Side-chain replacements in a minibinder against an SRPBCC family protein

The target was a bacterial protein of the SRPBCC family, or possibly one domain of it. Its binding site was a largely hydrophobic surface formed by a helix and neighboring strands and loops, with a few charged side chains among them.

Target sequence: MAEQTSSSIVVDAPPAEVMAVIADFAAYPQWAKGVTVADVRSSYDDGDPAQAGRAREVFFALDVSPIKDEYTLAYVWDGDRQVTWTLAEGKMLRALDGAYVLRDTGSGATEVTYRLALDVSIPLIGMLKRKGEKILIDTALKGLKKRVESGA

Starting binder, a helical design of 72 residues: SVDYKKYMIILLLLVGAFRLGKEDKERIDQLAKFARRKFKEFAEGDDRTQETLDEVMLEVQNVLVKFMEDNQ

Here is the predicted structure of the unmutated complex.
């Protein structure tokens, strides 16, 4: 299997509440650092209950000075247990593969594991790529925890 | 001449990510200034080949690796 960078955080909410925040892309500009646009371009129909009504492709615009980027991610859902994505379109990235995996702790909380693998169009030293991945993961997990636990 | 702007932007992206990680802001600002200066020197030089750009890329990345090693 291709190696991915990952990290985990515990969020004080059940998996359904955590996944509802993850799936609410229209709200991302309110809380996800650097996201200025999160626009659902297509959604799943009623065919597969694990994915029904969830976003299929989502366009993102990022603006974290001096960084500006735009890309589209394609999502696959497994109810409230997992969501995975791959890069559908990107300007600077060749791949942006990732996942949220949600595990019910049994105590009203969720262990959220975020996995990420980047591929960029220039040669990067692997240590730098892994550092970038780790920072993105930790930022996303901390933001998610804060958003969910604030009752948004 | 080789278009260096994608290379510079991607490396500045990485430096920007260090700010999100709450690394030393002053040292990160110096890293960003260093990177911009190296690409400016490339852009203003007479030898704007892929070989010279690769050398700039390696130099900038080695400085970033050293920064990371010093902060581990």

All structures were modeled, and every verdict on binding was a prediction from the modeled interface, not a measurement. Each variant was built on the incumbent, the best design up to that point, and compared with it.

1. Val65Ile lengthened a side chain in the binder's third helix that lay against target Met127 and Leu128. In summary, the predicted change was neutral. Isoleucine also reached target Ile125, while binder Arg19 gained a hydrogen bond to the target's Ser65 backbone and binder Leu20 met target Val64. These additions brought no evident benefit, and the starting design remained the incumbent.

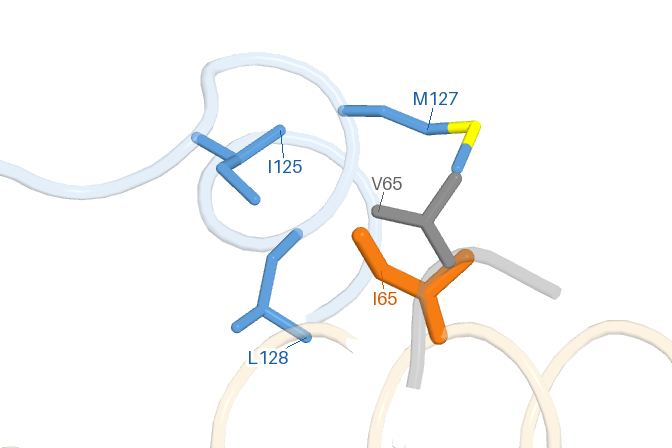
Val65Ile is shown with the old side chain in gray, the new one in orange, and target Ile125, Met127 and Leu128 in blue. The close-ups each come from a single predicted structure, whose polar contacts are dashed; the description keeps to bonds found in a majority of the models.

2. Gln61Met replaced a third-helix glutamine that hydrogen-bonded to the target backbone at Pro123 and Ile125 and rested against Leu124, Ile125 and Leu128. In silico, affinity fell steeply, and the variant was dropped. The binder could not be placed reliably on the target. Methionine is similar in size but has no amide, so the lost hydrogen bonds were the likely cause.

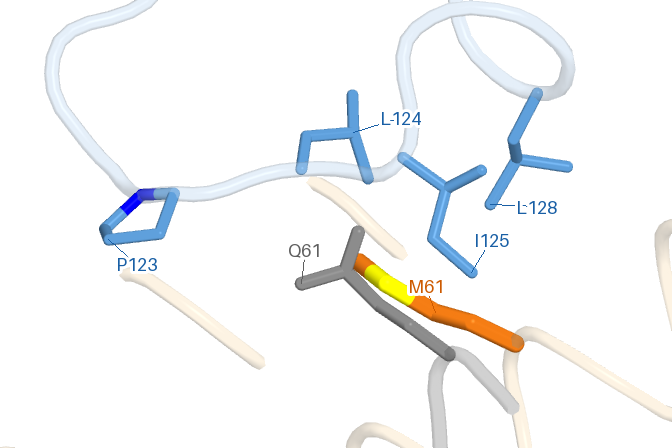
Gln61Met is shown with target Pro123, Leu124, Ile125 and Leu128.

3. Met68Val shortened a third-helix residue that touched target Met127, Leu128 and Lys131. With valine in the binder, predicted affinity rose, and this became the incumbent. Valine kept Met127 and Lys131 but gave up Leu128. The contacts did not explain the gain, though a less flexible side chain may cost less to immobilize.

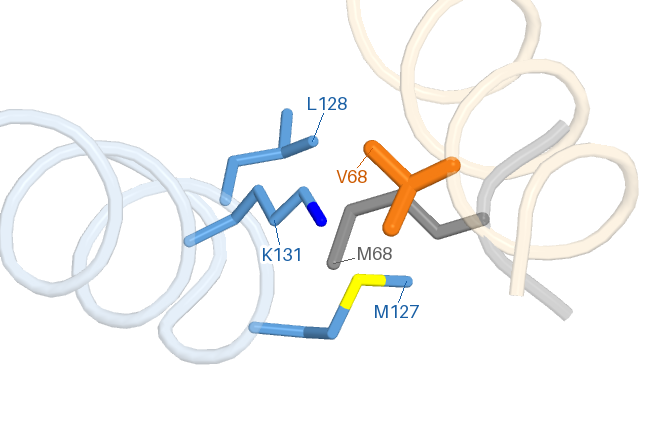
Met68Val is shown with target Met127, Leu128 and Lys131.

4. Gln61Met, now alongside Val68, again removed the amide bonded to the backbone of target Pro123 and Ile125. The prediction amounted to a large setback, and glutamine stayed. Once more no dependable binding geometry emerged, suggesting that hydrophobic bulk could not substitute for directional bonds to this target loop.

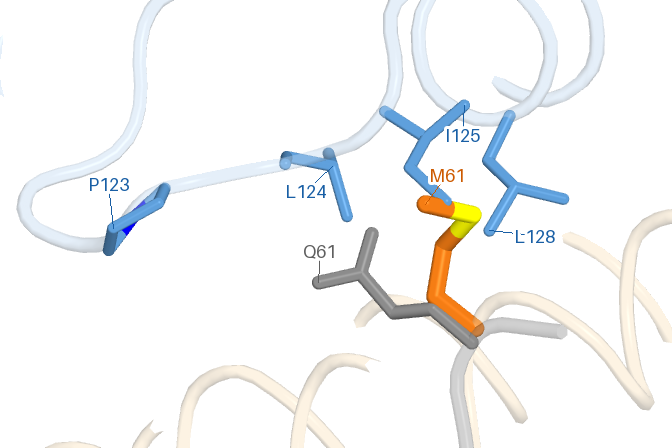
Gln61Met is overlaid on the earlier design's pose, with target Pro123, Leu124, Ile125 and Leu128.

5. Leu13Lys put a charge into the binder's first helix, where leucine contacted target Ile67 and Asp69. Computed affinity was essentially unaltered, and the incumbent stood. Lysine kept both contacts, reached target Met92 and formed a salt bridge with Asp69. The cost of stripping water from the charges may have cancelled their attraction.

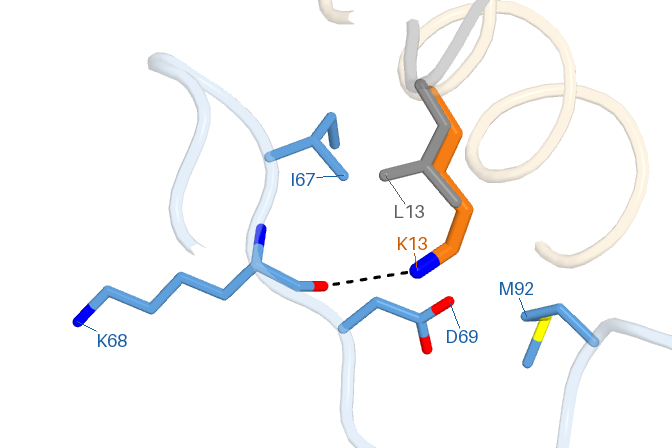
Leu13Lys is shown with target Ile67, Lys68, Asp69 and Met92.

6. Ala17Ile enlarged a first-helix residue that only grazed target Ile135. When isoleucine went in, predicted affinity rose sharply, and the replacement was carried forward. It nestled against Gly132, Ile135 and Leu136 of the target helix, probably filling space beside the glycine that alanine had left empty. Binder Leu20 also gained a backbone hydrogen bond to target Lys33, and binder Glu69 met target Met127.

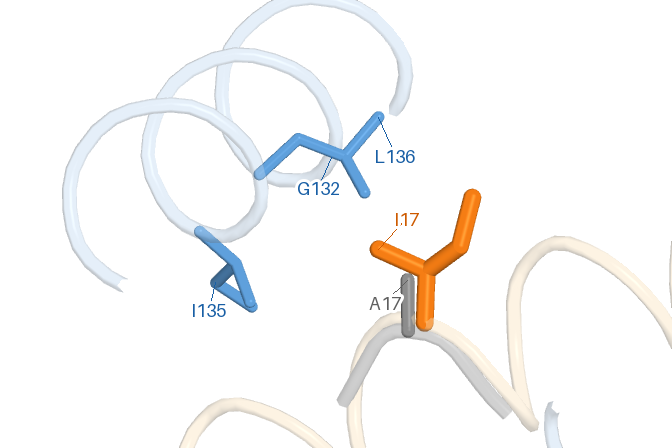
Ala17Ile is shown with target Gly132, Ile135 and Leu136.

7. Arg36Leu replaced an arginine in the binder's second helix that brushed target Pro66. Overall, the modeled effect was neutral, and arginine was retained. Leucine found no lasting partner on the target, so the position was probably too peripheral to matter.

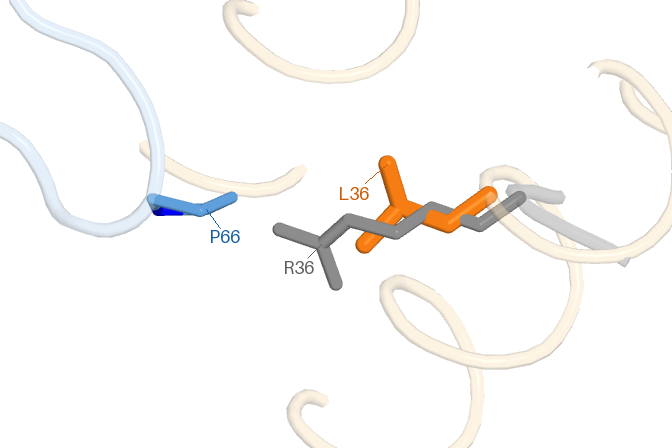
Arg36Leu is shown with target Pro66.

8. Glu23Asp shortened a binder loop residue that formed a salt bridge with target Lys131. In silico, affinity stayed about level, leaving the incumbent in place. Aspartate did not engage the target, and binder Arg19 lost its hydrogen bond to target Ser65. Apparently neither interaction contributed much, as is common for polar contacts competing with water.

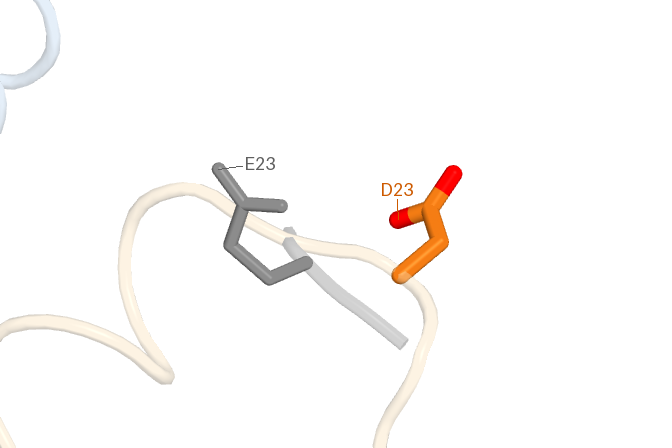
Glu23Asp is shown with the old binder overlaid on the new pose.

9. Tyr7Trp enlarged a first-helix ring that leaned on target Ile122. With tryptophan in place, predicted affinity fell, so tyrosine stayed. The indole kept Ile122 and added target Pro123, which left the loss unexplained; the larger ring may have fitted the loop awkwardly.

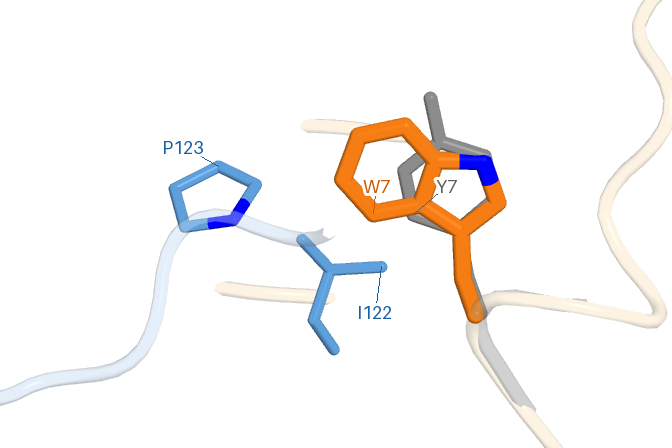
Tyr7Trp is shown with target Ile122 and Pro123.

10. Leu12Ala trimmed a first-helix leucine that covered target Pro66 and Ile67. The computed result was a setback, and it was not kept. Alanine reached only Ile67, binder Leu11 lost target Ile122, and binder Leu20 lost its backbone bond to target Lys33. Leucine probably helped seat the helix as well as burying its own patch.

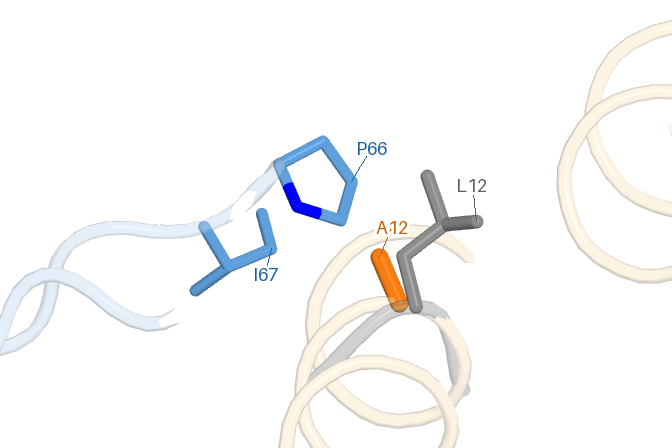
Leu12Ala is shown with target Pro66 and Ile67.

11. Phe18Ala removed a first-helix ring lying against target Lys131 and Ile135. Modeled affinity dropped heavily, and phenylalanine was retained. Alanine merely skimmed Ile135, and contacts shifted elsewhere: binder Leu14 and Val15 picked up target Leu124 and Pro66, respectively, while losses included the binder's Arg19 hydrogen bond and Glu23 salt bridge. The rearrangement apparently could not replace the surface buried by the ring.

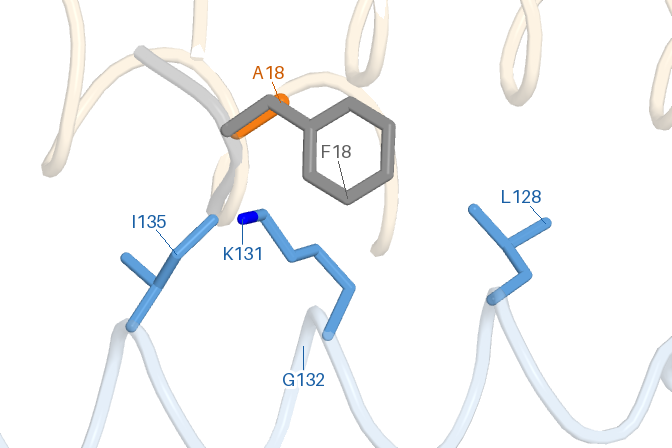
Phe18Ala is shown with target Leu128, Lys131, Gly132 and Ile135.

12. Leu20Asn made a first-helix position polar where leucine touched target Lys33 and Val64 and had a backbone hydrogen bond to Lys33. Once asparagine was introduced, predicted affinity fell sharply, and the incumbent stood. Only the packing against Lys33 survived there; binder Leu12 also lost target Pro66, and binder Arg19 its bond to target Ser65. Since the two side chains are similarly shaped, the loss of hydrophobic character was the likely cause.

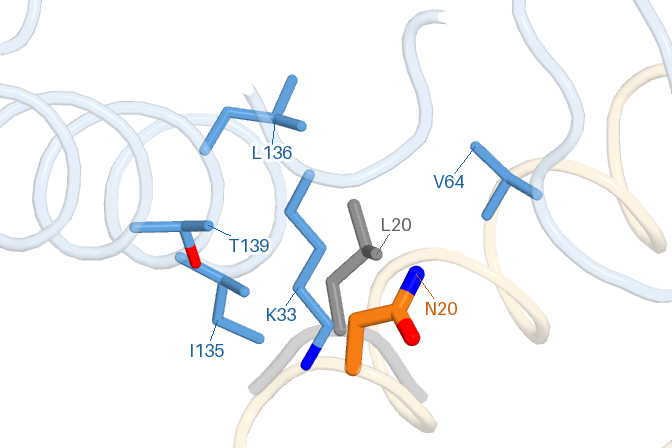
Leu20Asn is shown with target Lys33, Val64, Ile135, Leu136 and Thr139.

13. Leu11Ile and Val65Ala came together, the first-helix leucine having touched target Ile122 and the third-helix valine target Ile125, Met127 and Leu128. In sum, the pair was predicted to be neutral and was not adopted. Ile11 only brushed target Leu124, Ala65 made glancing contact with target Met127 and Leu128, and binder Leu13 lost target Met92. Both positions seemed tolerant, although neither replacement was tested alone.

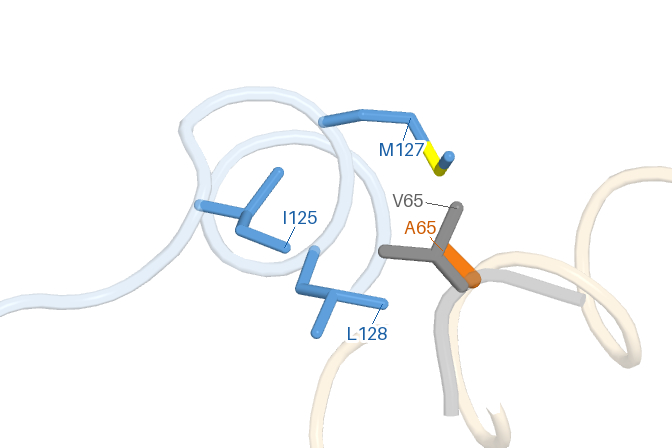
Val65Ala is shown with target Ile125, Met127 and Leu128.

14. Leu20Lys placed a positive charge where the first-helix leucine met target Lys33 and Val64. In silico, affinity was far lower, and leucine stayed. Lysine made no persistent contact, and binder Leu12, Leu13 and Glu69 lost target Pro66, Met92 and Met127, respectively. Repulsion from target Lys33 may have contributed, but lost hydrophobic packing would account for both this and the asparagine result.

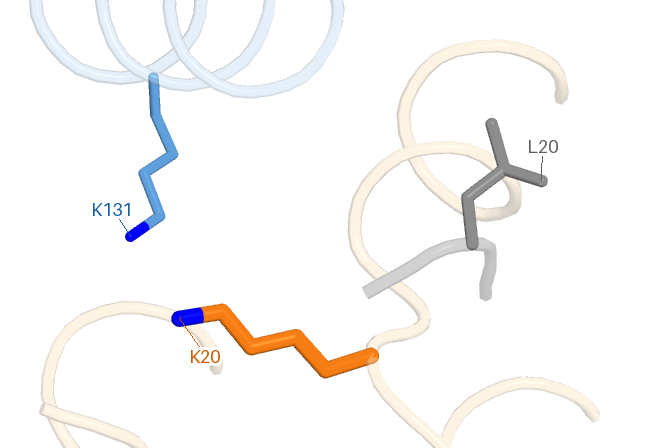
Leu20Lys is shown with target Lys131, the old binder overlaid on the new pose.

15. Ile17Leu moved the branch point of the first-helix side chain that fitted against target Gly132, Ile135 and Leu136. With leucine there, expected affinity fell, and isoleucine was kept. Leucine touched only Leu136, while binder Leu13 lost target Met92 and binder Leu20 its backbone bond to target Lys33. Shape therefore seemed to matter here as well as size.

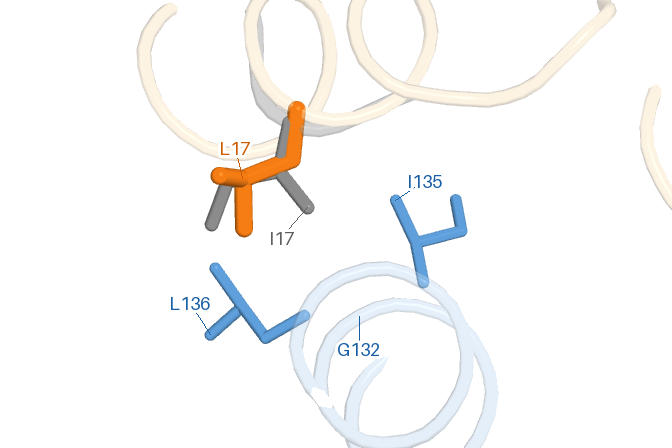
Ile17Leu is shown with target Gly132, Ile135 and Leu136.

16. Asp46Glu lengthened a binder loop residue that had no regular contact with the target. The prediction came out neutral, and the incumbent was unchanged. Glutamate was equally uninvolved, so conserving the charge away from the interface presumably disturbed little.

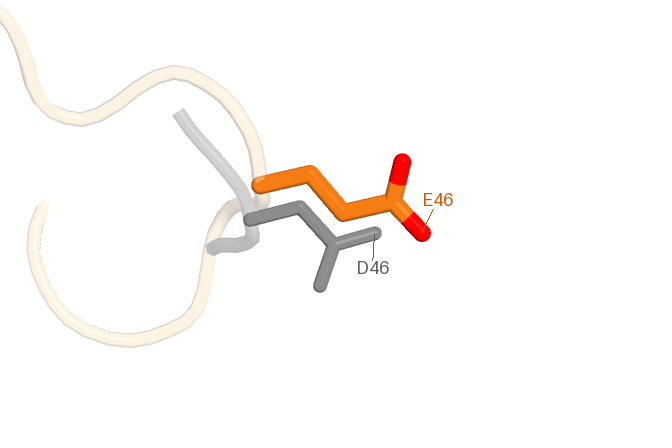
Asp46Glu is shown with no target residue near enough to draw.

17. Lys22Phe replaced a lysine just past the binder's first helix that lightly touched target Lys33. Computed affinity increased, making this the incumbent. The ring settled against target Lys131 and Ile135. Binder Arg19 traded its hydrogen bond to target Ser65 for simple packing, and the binder's Glu23 salt bridge and Glu69 contact disappeared. Burying more nonpolar surface probably outweighed those losses.

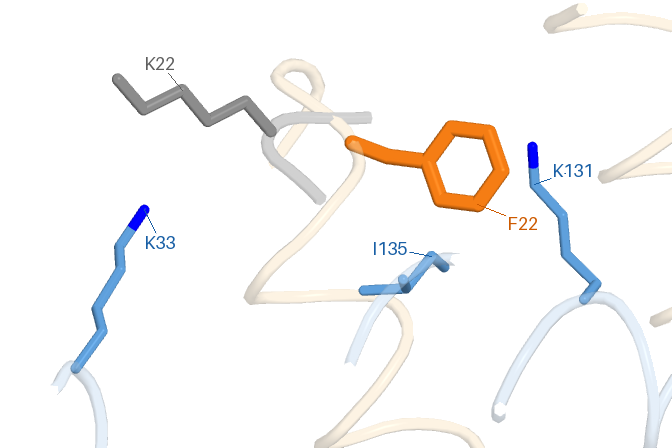
Lys22Phe is shown with target Lys33, Lys131 and Ile135.

18. Ile9Asn and Met57Ser made two positions polar: the first-helix isoleucine touched target Ile67 and Met92, while the third-helix methionine by then had no consistent target contact. When both went into the binder, predicted affinity rose, and both were carried forward. Asn9 kept the same partners, and Ser57 grazed target Ile122 and Pro123. Binder Lys6 gained target Ile122, binder Tyr7 gained target Pro123, and binder Arg19 recovered its hydrogen bond. The binder may have settled better against the target loop, but neither replacement could be credited alone.

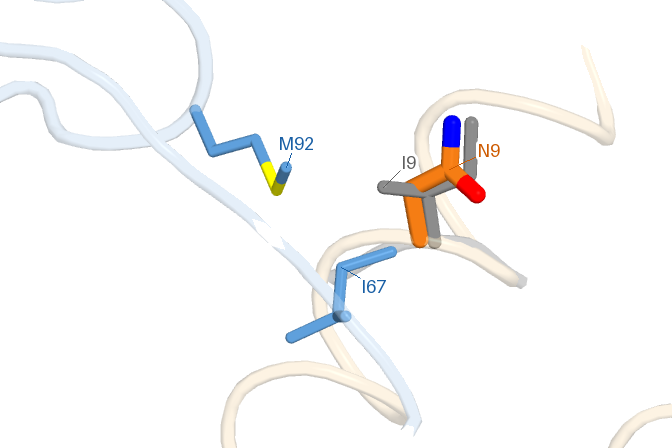
Ile9Asn is shown with target Ile67 and Met92.

19. Phe18Arg and Val65Phe altered the first and third helices together. The phenylalanine had contacted target Leu128, Lys131 and Ile135, and the valine target Ile125, Met127 and Leu128. The predicted outcome was a severe setback, and the incumbent stood. No trustworthy pose was obtained. Exchanging the ring for a charge near target Lys131 was a plausible cause, given Phe18Ala, but crowding at binder position 65 could not be excluded.

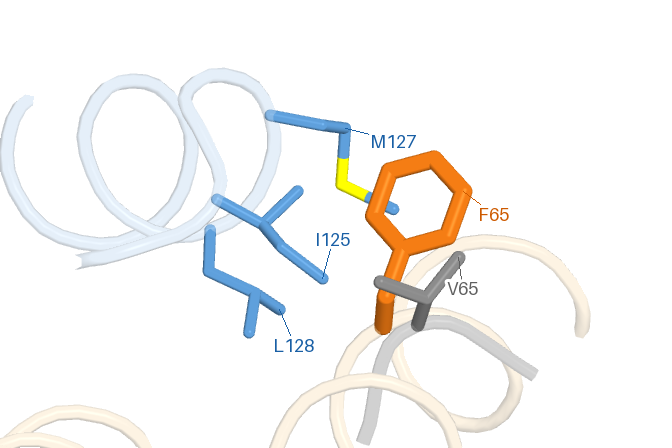
Val65Phe is overlaid on the earlier design's pose, with target Ile125, Met127 and Leu128.

The best design was variant 18, which carried Ile9Asn, Ala17Ile, Lys22Phe, Met57Ser and Met68Val. Its interface was modeled with confidence, and it was predicted to bind far better than the start.

Final sequence: SVDYKKYMNILLLLVGIFRLGFEDKERIDQLAKFARRKFKEFAEGDDRTQETLDEVSLEVQNVLVKFVEDNQ

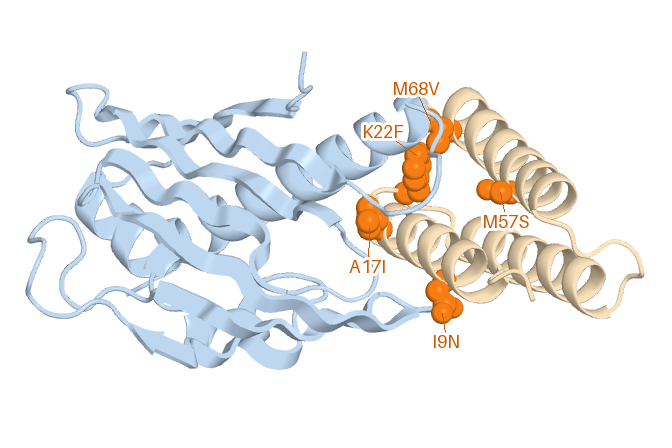
The whole final complex is shown with the target in pale blue, the binder in pale orange, and side chains that differ from the start as orange spheres.

Taken together, the predictions favored a largely hydrophobic binding face on the first helix and a polar anchor on the third, where Gln61 bonded to the backbone of target Pro123 and Ile125. Against the target helix around Ile135, they preferred isoleucine at binder position 17 to alanine or leucine, and phenylalanine at 18 and 22. They favored leucine at 12, over target Pro66 and Ile67, and at 20, against target Lys33 and Val64. Tyrosine suited binder position 7 better than tryptophan, valine suited 68 better than methionine, and Asn9 and Ser57 were supported only as a pair.

The models were largely indifferent to modest aliphatic changes at binder position 65, to the peripheral replacements at 36 and 46, and to salt bridges gained at 13 or lost at 23. What they argued against most strongly was removing the amide at 61, cutting 17 or 18 down to alanine, or placing a polar or charged side chain at 20.